Nanobody mutations and the surface of RimM

A proline following three leucines in a row marks a largely hydrophobic patch on the target, ribosome maturation factor RimM from Lactobacillales. The binder is a nanobody of 116 residues. Every structure and outcome here is computed, and none is measured.

Target sequence: MEYFDVGKIVNTQGLKGELRVQPITDFPDQRFKKGEKVTAFLKDGKTVELEVDGKRKHKNFVLIHFKGLDSINDVTFLKPSILKITREQQENLELDPDTYFYHEIIGLDVFKENGELVGTVKDIMELGPNDVWVVKRNNQPDLLLPKIDDVIKNVDLKNHKIIVDVLEGLE

Starting nanobody: EVQLVESGGGLVQPGRSLTLSCAASGFISSDDVMGWYRQAPGKQRELVAAIQGGYAGYADSVKGRFTISRDNAKNSIYLQMNSLRPEDTALYYCAAYLPSDPYQYWGQGTQVTVSS

Folding the sequences together gives this model.
């Protein structure tokens, strides 16, 4: 069975079974949402199958709680470990038409609905309810576009382009 | 229609702190993206920090030194700038992007000068 790295358990947090996870995945919000299953690869080569039942952000890492592991004593053995998903899990995420890897979006050309080039995606900021796509423009300041249907109209990975709704003339 | 007015710029010594403010007029919700940009002489305007719904993001060059915040009651955002360096010298602009009107609004800028 083929596995892909999605995070690293680096420490425990508190007394109630939360673990500090350093994300490896482009999609930590989606990969670690409640109900997602991951496999921990322990240092001794053993594997443990886990189900996420809670997460929250903390500085540069994600705090994750796993179903049934409610005490620090239940989770101390998981540090250090690498969290992985199967090939099937990775392909299911890649087949969701509304889900994209950040590396697939960064570098795409951005066009208005009328075909006019706006710029190129240079970064994605992970902000609360929506990611914000940062678009580098020629001789203009970066444009911040929230990832919502009213703004991001179409993502065409095959043709390396994105269609957006952006009004010209106001600064 | 949104108008943005920056304040709090000035001359400050290296290693010191400064707080910028941006007051917005018009209808801005917590879902709107607001941010700070800066433009040093001879350089392009660059993103410094952005905030949406209480969540913040930072350029690598300012992480750990600058903090963006929002006060919804005052319809304002702030940029706390600590451990200022001469390379932080720039004209700082407030910006807002509204999902219902996908246009990016700009303030007129406030000058920050960091020198001995």
């Amino acid at each position: 069975m083929e596995y892909f790295d999605v995070g690293k358990i680096v420490n425990t947090q508190g007394l109630k079974g939360e673990l500090r996870v350093q994300p490896i995945t482009d999609f930590p919000d989606q990969r670690f949402k409640k109900g997602e299953k991951v496999t921990a690869f322990l240092k001794d080569g053993k594997t443990v199958e886990l189900e996420v039942d809670g997460k929250r952000k903390h500085k540069n890492f994600v705090l994750i709680h796993f179903k049934g592991l409610d005490s620090i004593n239940d989770v101390t053995f998981l540090k250090p470990s690498i969290l992985k998903i199967t090939r099937e899990q990775q392909e299911n995420l890649e087949l969701d038409p509304d889900t994209y890897f950040y590396h697939e979006i960064i570098g795409l050309d951005v066009f208005k609905e009328n075909g006019e080039l706006v710029g190129t995606v240079k970064d994605i900021m992970e902000l609360g309810p929506n990611d914000v796509w940062v678009v580098k423009r020629n001789n203009q300041p970066d444009l911040l576009l929230p990832k919502i249907d009213d703004v991001i109209k179409n993502v065409d990975l095959k043709n390396h382009k994105i269609i957006v709704d952006v009004l010209e003339g106001l600064e | 229609e949104v108008q943005l007015v920056e304040s709090g710029g000035g001359l400050v010594q290296p290693g010191r702190s400064l707080t910028l403010s941006c007051a917005a007029s018009g209808f801005i919700s917590s879902d709107d993206v607001m941010g700070w940009y800066r433009q040093a002489p001879g350089k392009q305007r660059e993103l410094v920090a952005a905030i949406q719904g209480g969540y913040a993001g930072y350029a690598d060059s300012v992480k750990g030194r600058f903090t963006i915040s929002r006060d919804n009651a005052k319809n304002s955002i702030y940029l706390q700038m600590n451990s200022l360096r001469p390379e932080d010298t720039a004209l700082y602009y407030c910006a807002a992007y509204l999902p219902s009107d996908p246009y990016q609004y700009w303030g007129q800028g406030t000058q920050v000068t960091v020198s001995s």

Numbering runs sequentially along each chain and follows no antibody scheme. All mutations are in the binder, and each candidate is compared with the incumbent, the best design so far.

1. The starting nanobody has no reliably modelled position on the target, so its contacts are unknown. Which way do P102W and Y103W, in CDR3, shift affinity? Downward, by prediction, though the comparison is uncertain because the candidate cannot be placed reliably either. No contacts explain the result, and the starting design stays.

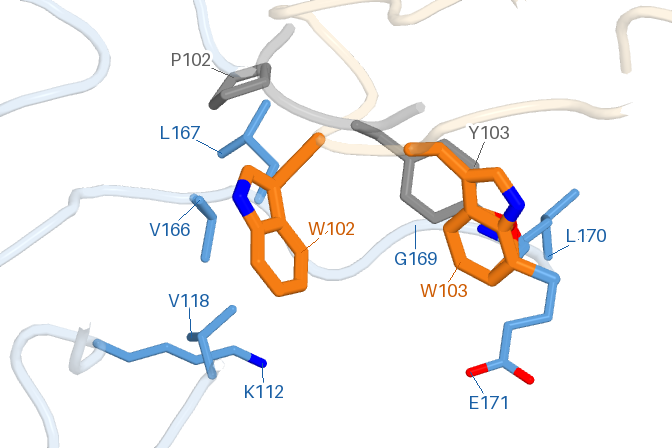
P102W and Y103W near target V166, L167 and L170, with old side chains gray, new ones orange and target residues blue. Only one of the repeated predictions is pictured each time, with dashes for its possible hydrogen bonds; the text follows the consensus of the predictions, so the two can differ.

2. With the old contacts still unknown, what are Q52I in CDR2 and Y103R in CDR3 likely to do to binding? They are predicted to enhance it. The binder now takes a definite position, with I52 against target L127 and N130, and R103 against target L170. Isoleucine plausibly suits a leucine neighbor better than polar glutamine does, but the mutations share the credit. Both carry forward.

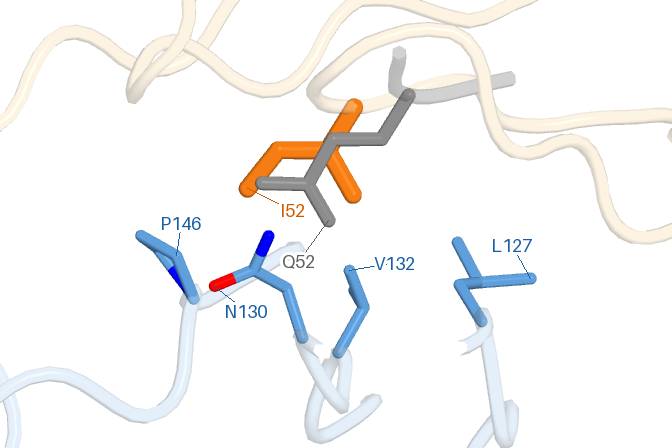
Q52I with target L127, N130, V132 and P146.

3. Binder Y55, in CDR2, lies against target L127, G128 and P129. How would a version differing only by Y55F compare? Its predicted affinity is roughly unchanged. Phenylalanine keeps the same neighbors, suggesting that the hydroxyl adds little, although binder Q104 loses a hydrogen bond to the backbone of target D142. The incumbent stays.

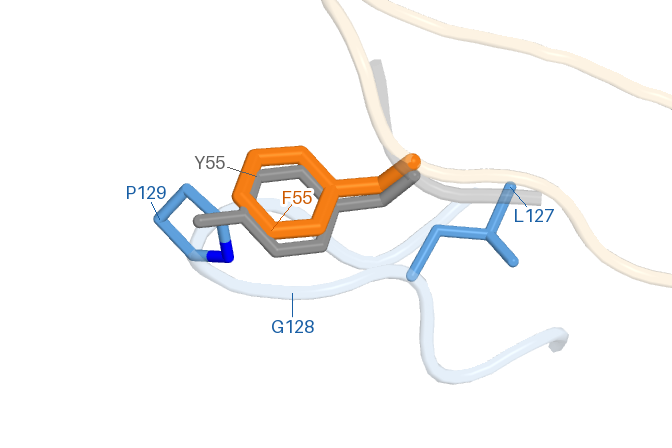
Y55F with target L127, G128 and P129.

4. Binder P102 rests on target D165 and L167 and shares a backbone hydrogen bond with the latter. What is the impact of P102K? Predicted binding strength increases. Lysine keeps those contacts, reaches target V166 and forms a salt bridge with D165. Pairing opposite charges probably helps, though contacts also shift elsewhere: binder I52 gains target V132, while framework Y37 loses target P141 and D142. P102K is kept.

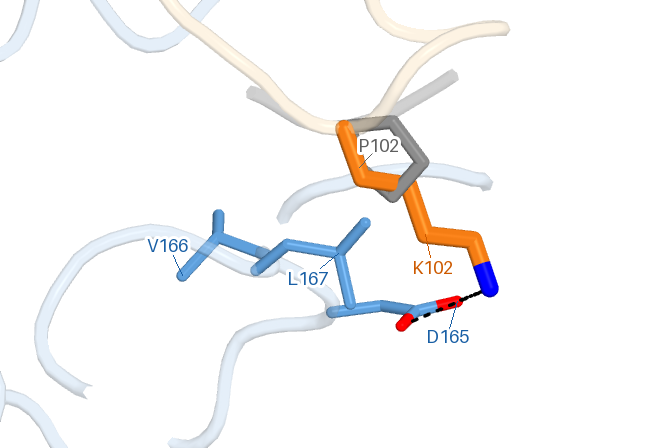
P102K with target D165, V166 and L167.

5. Binder A56, in CDR2, only grazes target E126 and L127. In which direction does A56R move affinity? Downward; it is expected to drop. Arginine brushes target L127 without pairing with E126, and binder A50 loses its contact with L127. A long side chain may disturb this loop while offering nothing in return. Alanine stays.

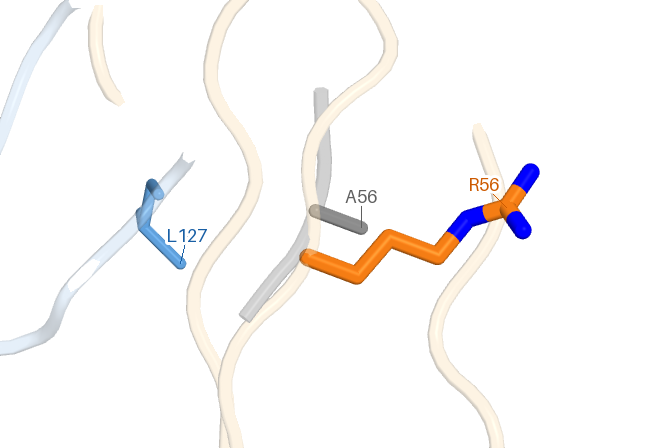
A56R with target L127.

6. Binder Q104, in CDR3, hydrogen-bonds to the backbone of target D142 and L144 and lies against L143 and L144. What is Q104V, joined by A56W at the fringe of the interface, likely to do? Greatly diminish predicted binding. The candidate has no dependable placement and is dropped. Valine's side chain cannot make glutamine's hydrogen bonds, but tryptophan's bulk could also be responsible.

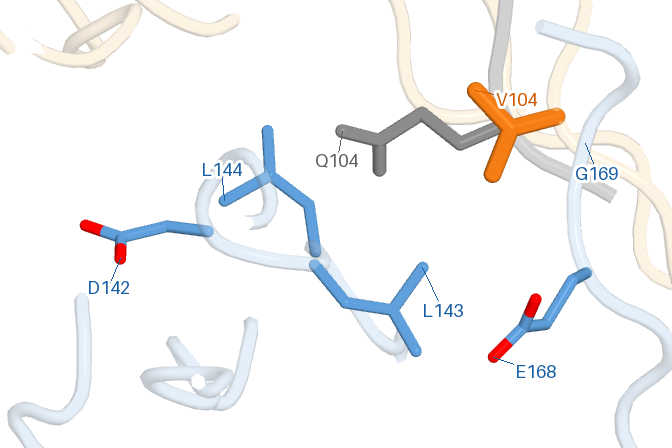
Q104V with target D142, L143, L144 and E168.

7. Binder A56 and G57 both skim target E126 and L127, and G57 also skims M125. How would a version with A56M and G57A compare? Its predicted affinity is far lower. A57 settles against target M125 and L127, but binder A50 loses target L127 and binder I52 loses target V132. Either larger residue may displace CDR2, and neither is kept.

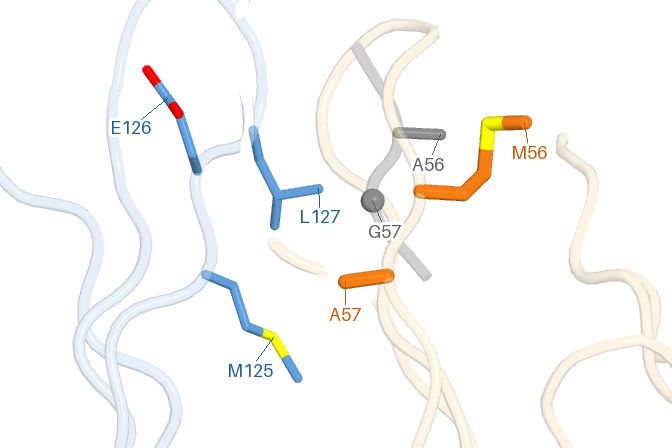
A56M and G57A with target M125, E126 and L127.

8. Binder Y97, in CDR3, covers target L144, L145, P146 and V151. How does Y97I affect binding strength? It decreases sharply in the prediction, and the binder's position becomes uncertain. Isoleucine is hydrophobic, but its shorter, branched shape probably cannot span this patch as the ring does. Tyrosine stays.

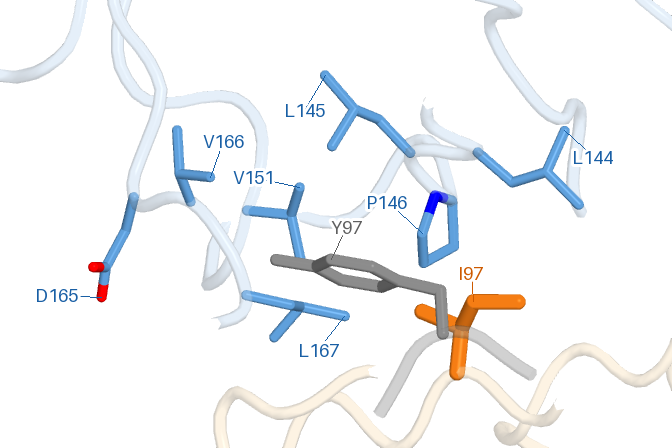
Y97I with target L144, L145, P146 and V151.

9. The ring of binder Y55 now leans on target L127 and P129. Which way does Y55G shift affinity? Upward, by prediction. Glycine hardly meets target L127, but binder D31 gains target I148, and binder Y37 regains target P141 and its hydrogen bond to the D142 backbone. A smaller, more flexible residue may let the whole nanobody seat better. Y55G carries forward.

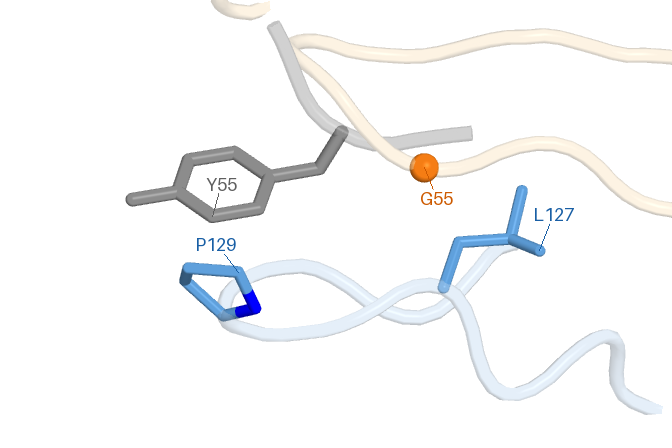
Y55G with target L127 and P129.

10. Binder Y58 in CDR2 just brushes target M125, as binder D101 in CDR3 does target L167. What are Y58N and D101T likely to do to binding? Enhance it, the model suggests. Both new residues remain peripheral, while binder I52 gains target P146 and binder L47 loses target M125. These contacts do not clearly explain the gain or assign it to either mutation. Both are kept.

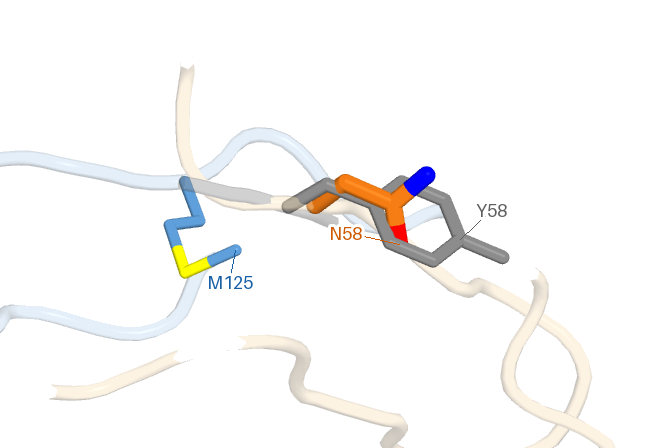
Y58N with target M125.

11. Binder V33, in CDR1, nestles among target V132, L144 and P146. How would a version differing only by V33W compare? Its expected affinity is far lower, and no trustworthy arrangement of the complex emerges. Tryptophan is probably too large for a hydrophobic space that valine already fills. The incumbent stays.

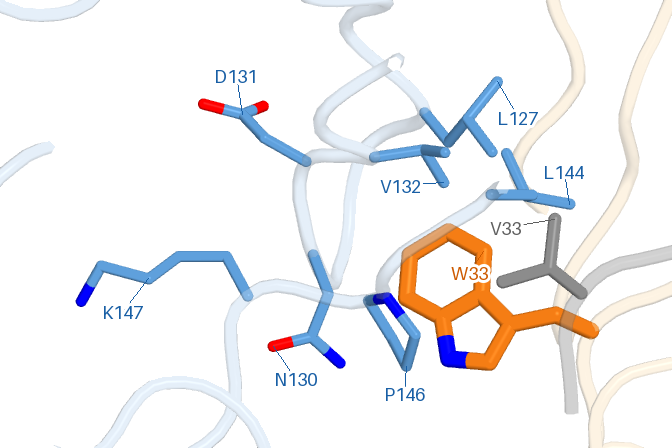
V33W with target V132, L144 and P146.

12. Binder K102 has a salt bridge to target D165 and backbone hydrogen bonds to L167 and E168, while binder A56 grazes target L127. What is the impact of A56F with K102Y? Predicted binding strength falls steeply. Y102 still lies along target D165 to L167 but loses the salt bridge and the E168 bond, and F56 gains nothing. Lost charge and added bulk may both contribute. Neither mutation is kept.

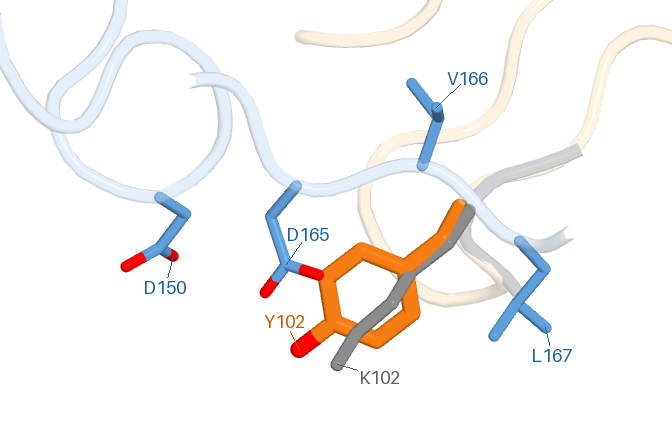
K102Y with target D150, D165, V166 and L167.

13. Binder G57 skims target M125 and L127, and binder Y97 now spans target L143 to P146. In which direction do G57A and Y97V move affinity? Far downward, by prediction. A57 meets target M125, but V97 scarcely reaches its strand, and binder K102 and R103 no longer rest on target L167. CDR3 appears to loosen, though this candidate alone cannot divide the blame. It is dropped.

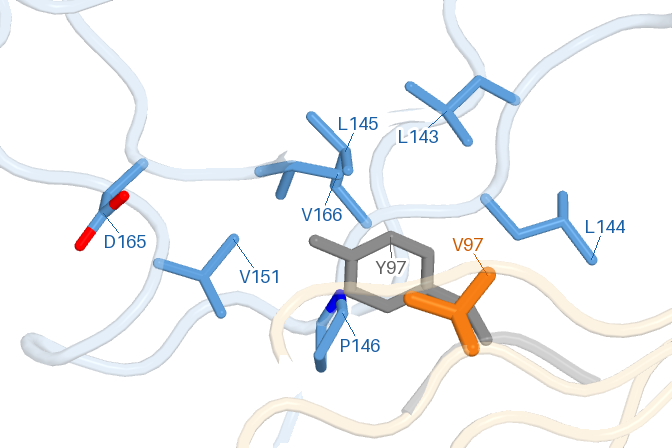
Y97V with target L143, L144, L145 and P146.

14. What is Y97V alone, replacing the ring over target L143 to P146, likely to do to binding? Diminish it in the model, though less severely. Valine again makes only faint contact, and binder Q104 trades its hydrogen bonds to target D142, L144 and E168 for one to R137. The ring seems to steady CDR3, and the milder loss suggests that G57A carries its own cost. The incumbent stays.

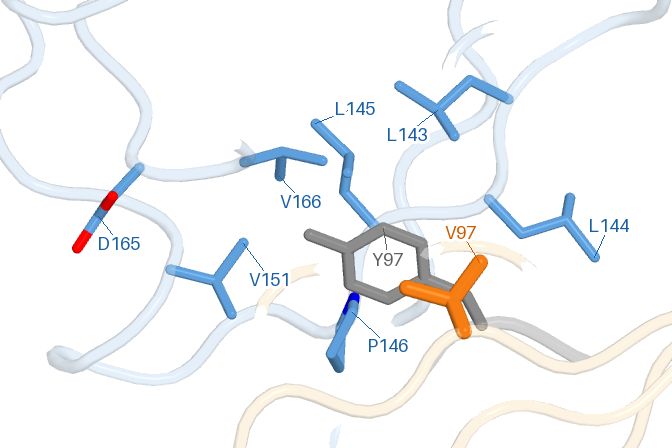
Y97V with target L143 to P146 and V151.

15. Binder V33 sits against target V132, L144 and P146, while binder I51 in CDR2 hardly reaches target L127. How would a version with V33I and I51V compare? Its predicted affinity is far lower. I33 adds target L145, but binder D31, I52 and Y97 lose target I148, P146 and L144, respectively. One extra carbon may wedge the surfaces apart, although I51V could contribute. Both are discarded.

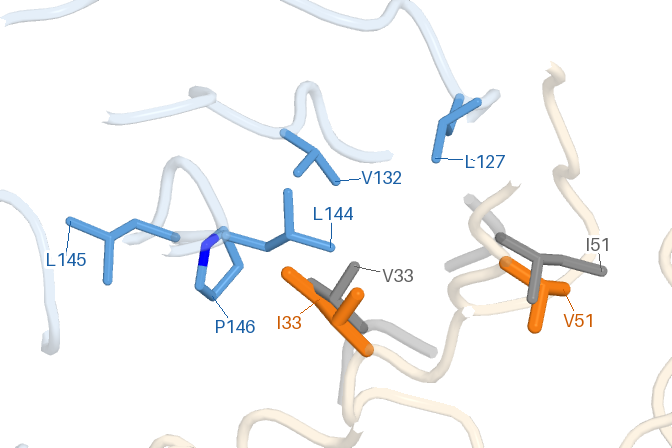
V33I and I51V with target L127, V132 and L144 to P146.

16. In the incumbent, G55 shares a backbone hydrogen bond with target L127, and R103 rests on target L167. How do G55F and R103H affect binding strength? It is computed to decrease. F55 covers target L127 to P129 without that bond. H103 hydrogen-bonds to target E168, but binder K102 loses its own bond there. The new contacts may not repay the lost backbone pairing, and neither mutation is kept.

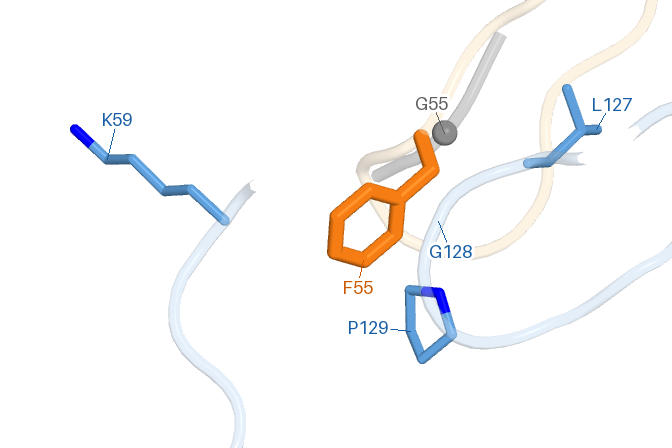
G55F with target L127, G128 and P129.

17. Binder A56 lightly contacts target L127, and binder K102 pairs with target D165. Which way do A56W and K102I shift affinity? Sharply downward, by prediction. I102 keeps its neighbors but lacks the salt bridge and the backbone bond to target E168, while W56 finds no new partner. Hydrophobic contact seems a poor substitute for lysine's charge, though tryptophan may share the blame. The incumbent stays.

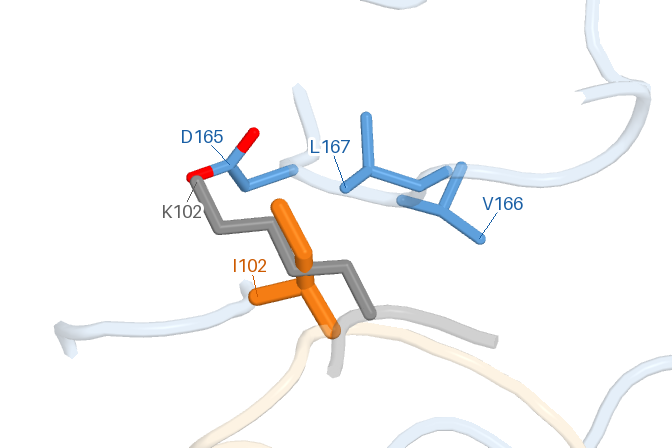
K102I with target D165, V166 and L167.

18. In CDR1, binder D31 lies against target I148, and binder V33 against target V132, L144 and P146. What are D31V and V33M likely to do to binding? Greatly diminish it in the model, leaving the binder without a reliable position. Crowding at position 33 would fit the other larger residues tried there, but D31V is not tested alone. Neither is kept.

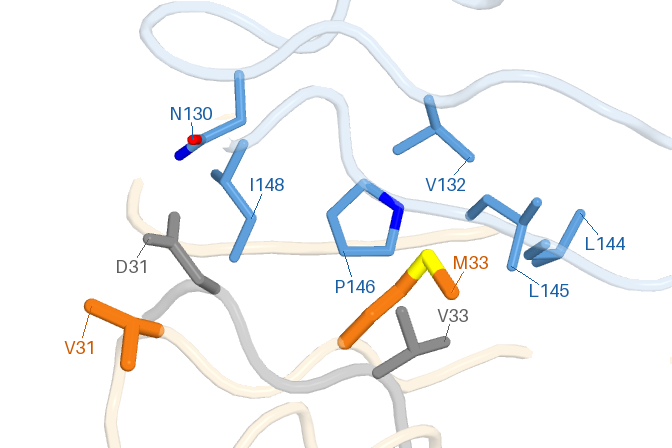
D31V and V33M with target V132, L144, P146 and I148.

The best design overall is candidate 10, which carries Q52I, Y55G, Y58N, D101T, P102K and Y103R. Its interface is modelled with confidence, and it is predicted to bind far better than the start.

Final nanobody: EVQLVESGGGLVQPGRSLTLSCAASGFISSDDVMGWYRQAPGKQRELVAAIIGGGAGNADSVKGRFTISRDNAKNSIYLQMNSLRPEDTALYYCAAYLPSTKRQYWGQGTQVTVSS

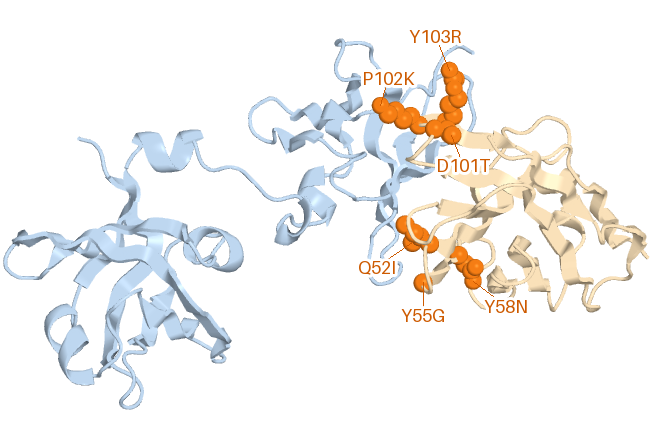
The final complex, with the target pale blue, the binder pale orange and side chains that differ from the start as orange spheres.

What does this target want from a binder? The predictions favor closely fitted hydrophobic cover around target L144 and P146: a small valine at binder position 33, an aromatic tyrosine at 97 and probably an isoleucine at 52. Around that center, they favor a positive lysine at binder position 102 facing target D165, and hydrogen-bonding side chains at 37 and 104 facing the backbone of target D142 and, for 104, L144.

In CDR2, they favor the small residues G55, A56 and G57 near target L127. They argue against enlarging positions 56 or 57, removing the ring at 97 or adding bulk at 33. Less certainly, since those mutations come only in pairs, they also argue against giving up K102 or Q104.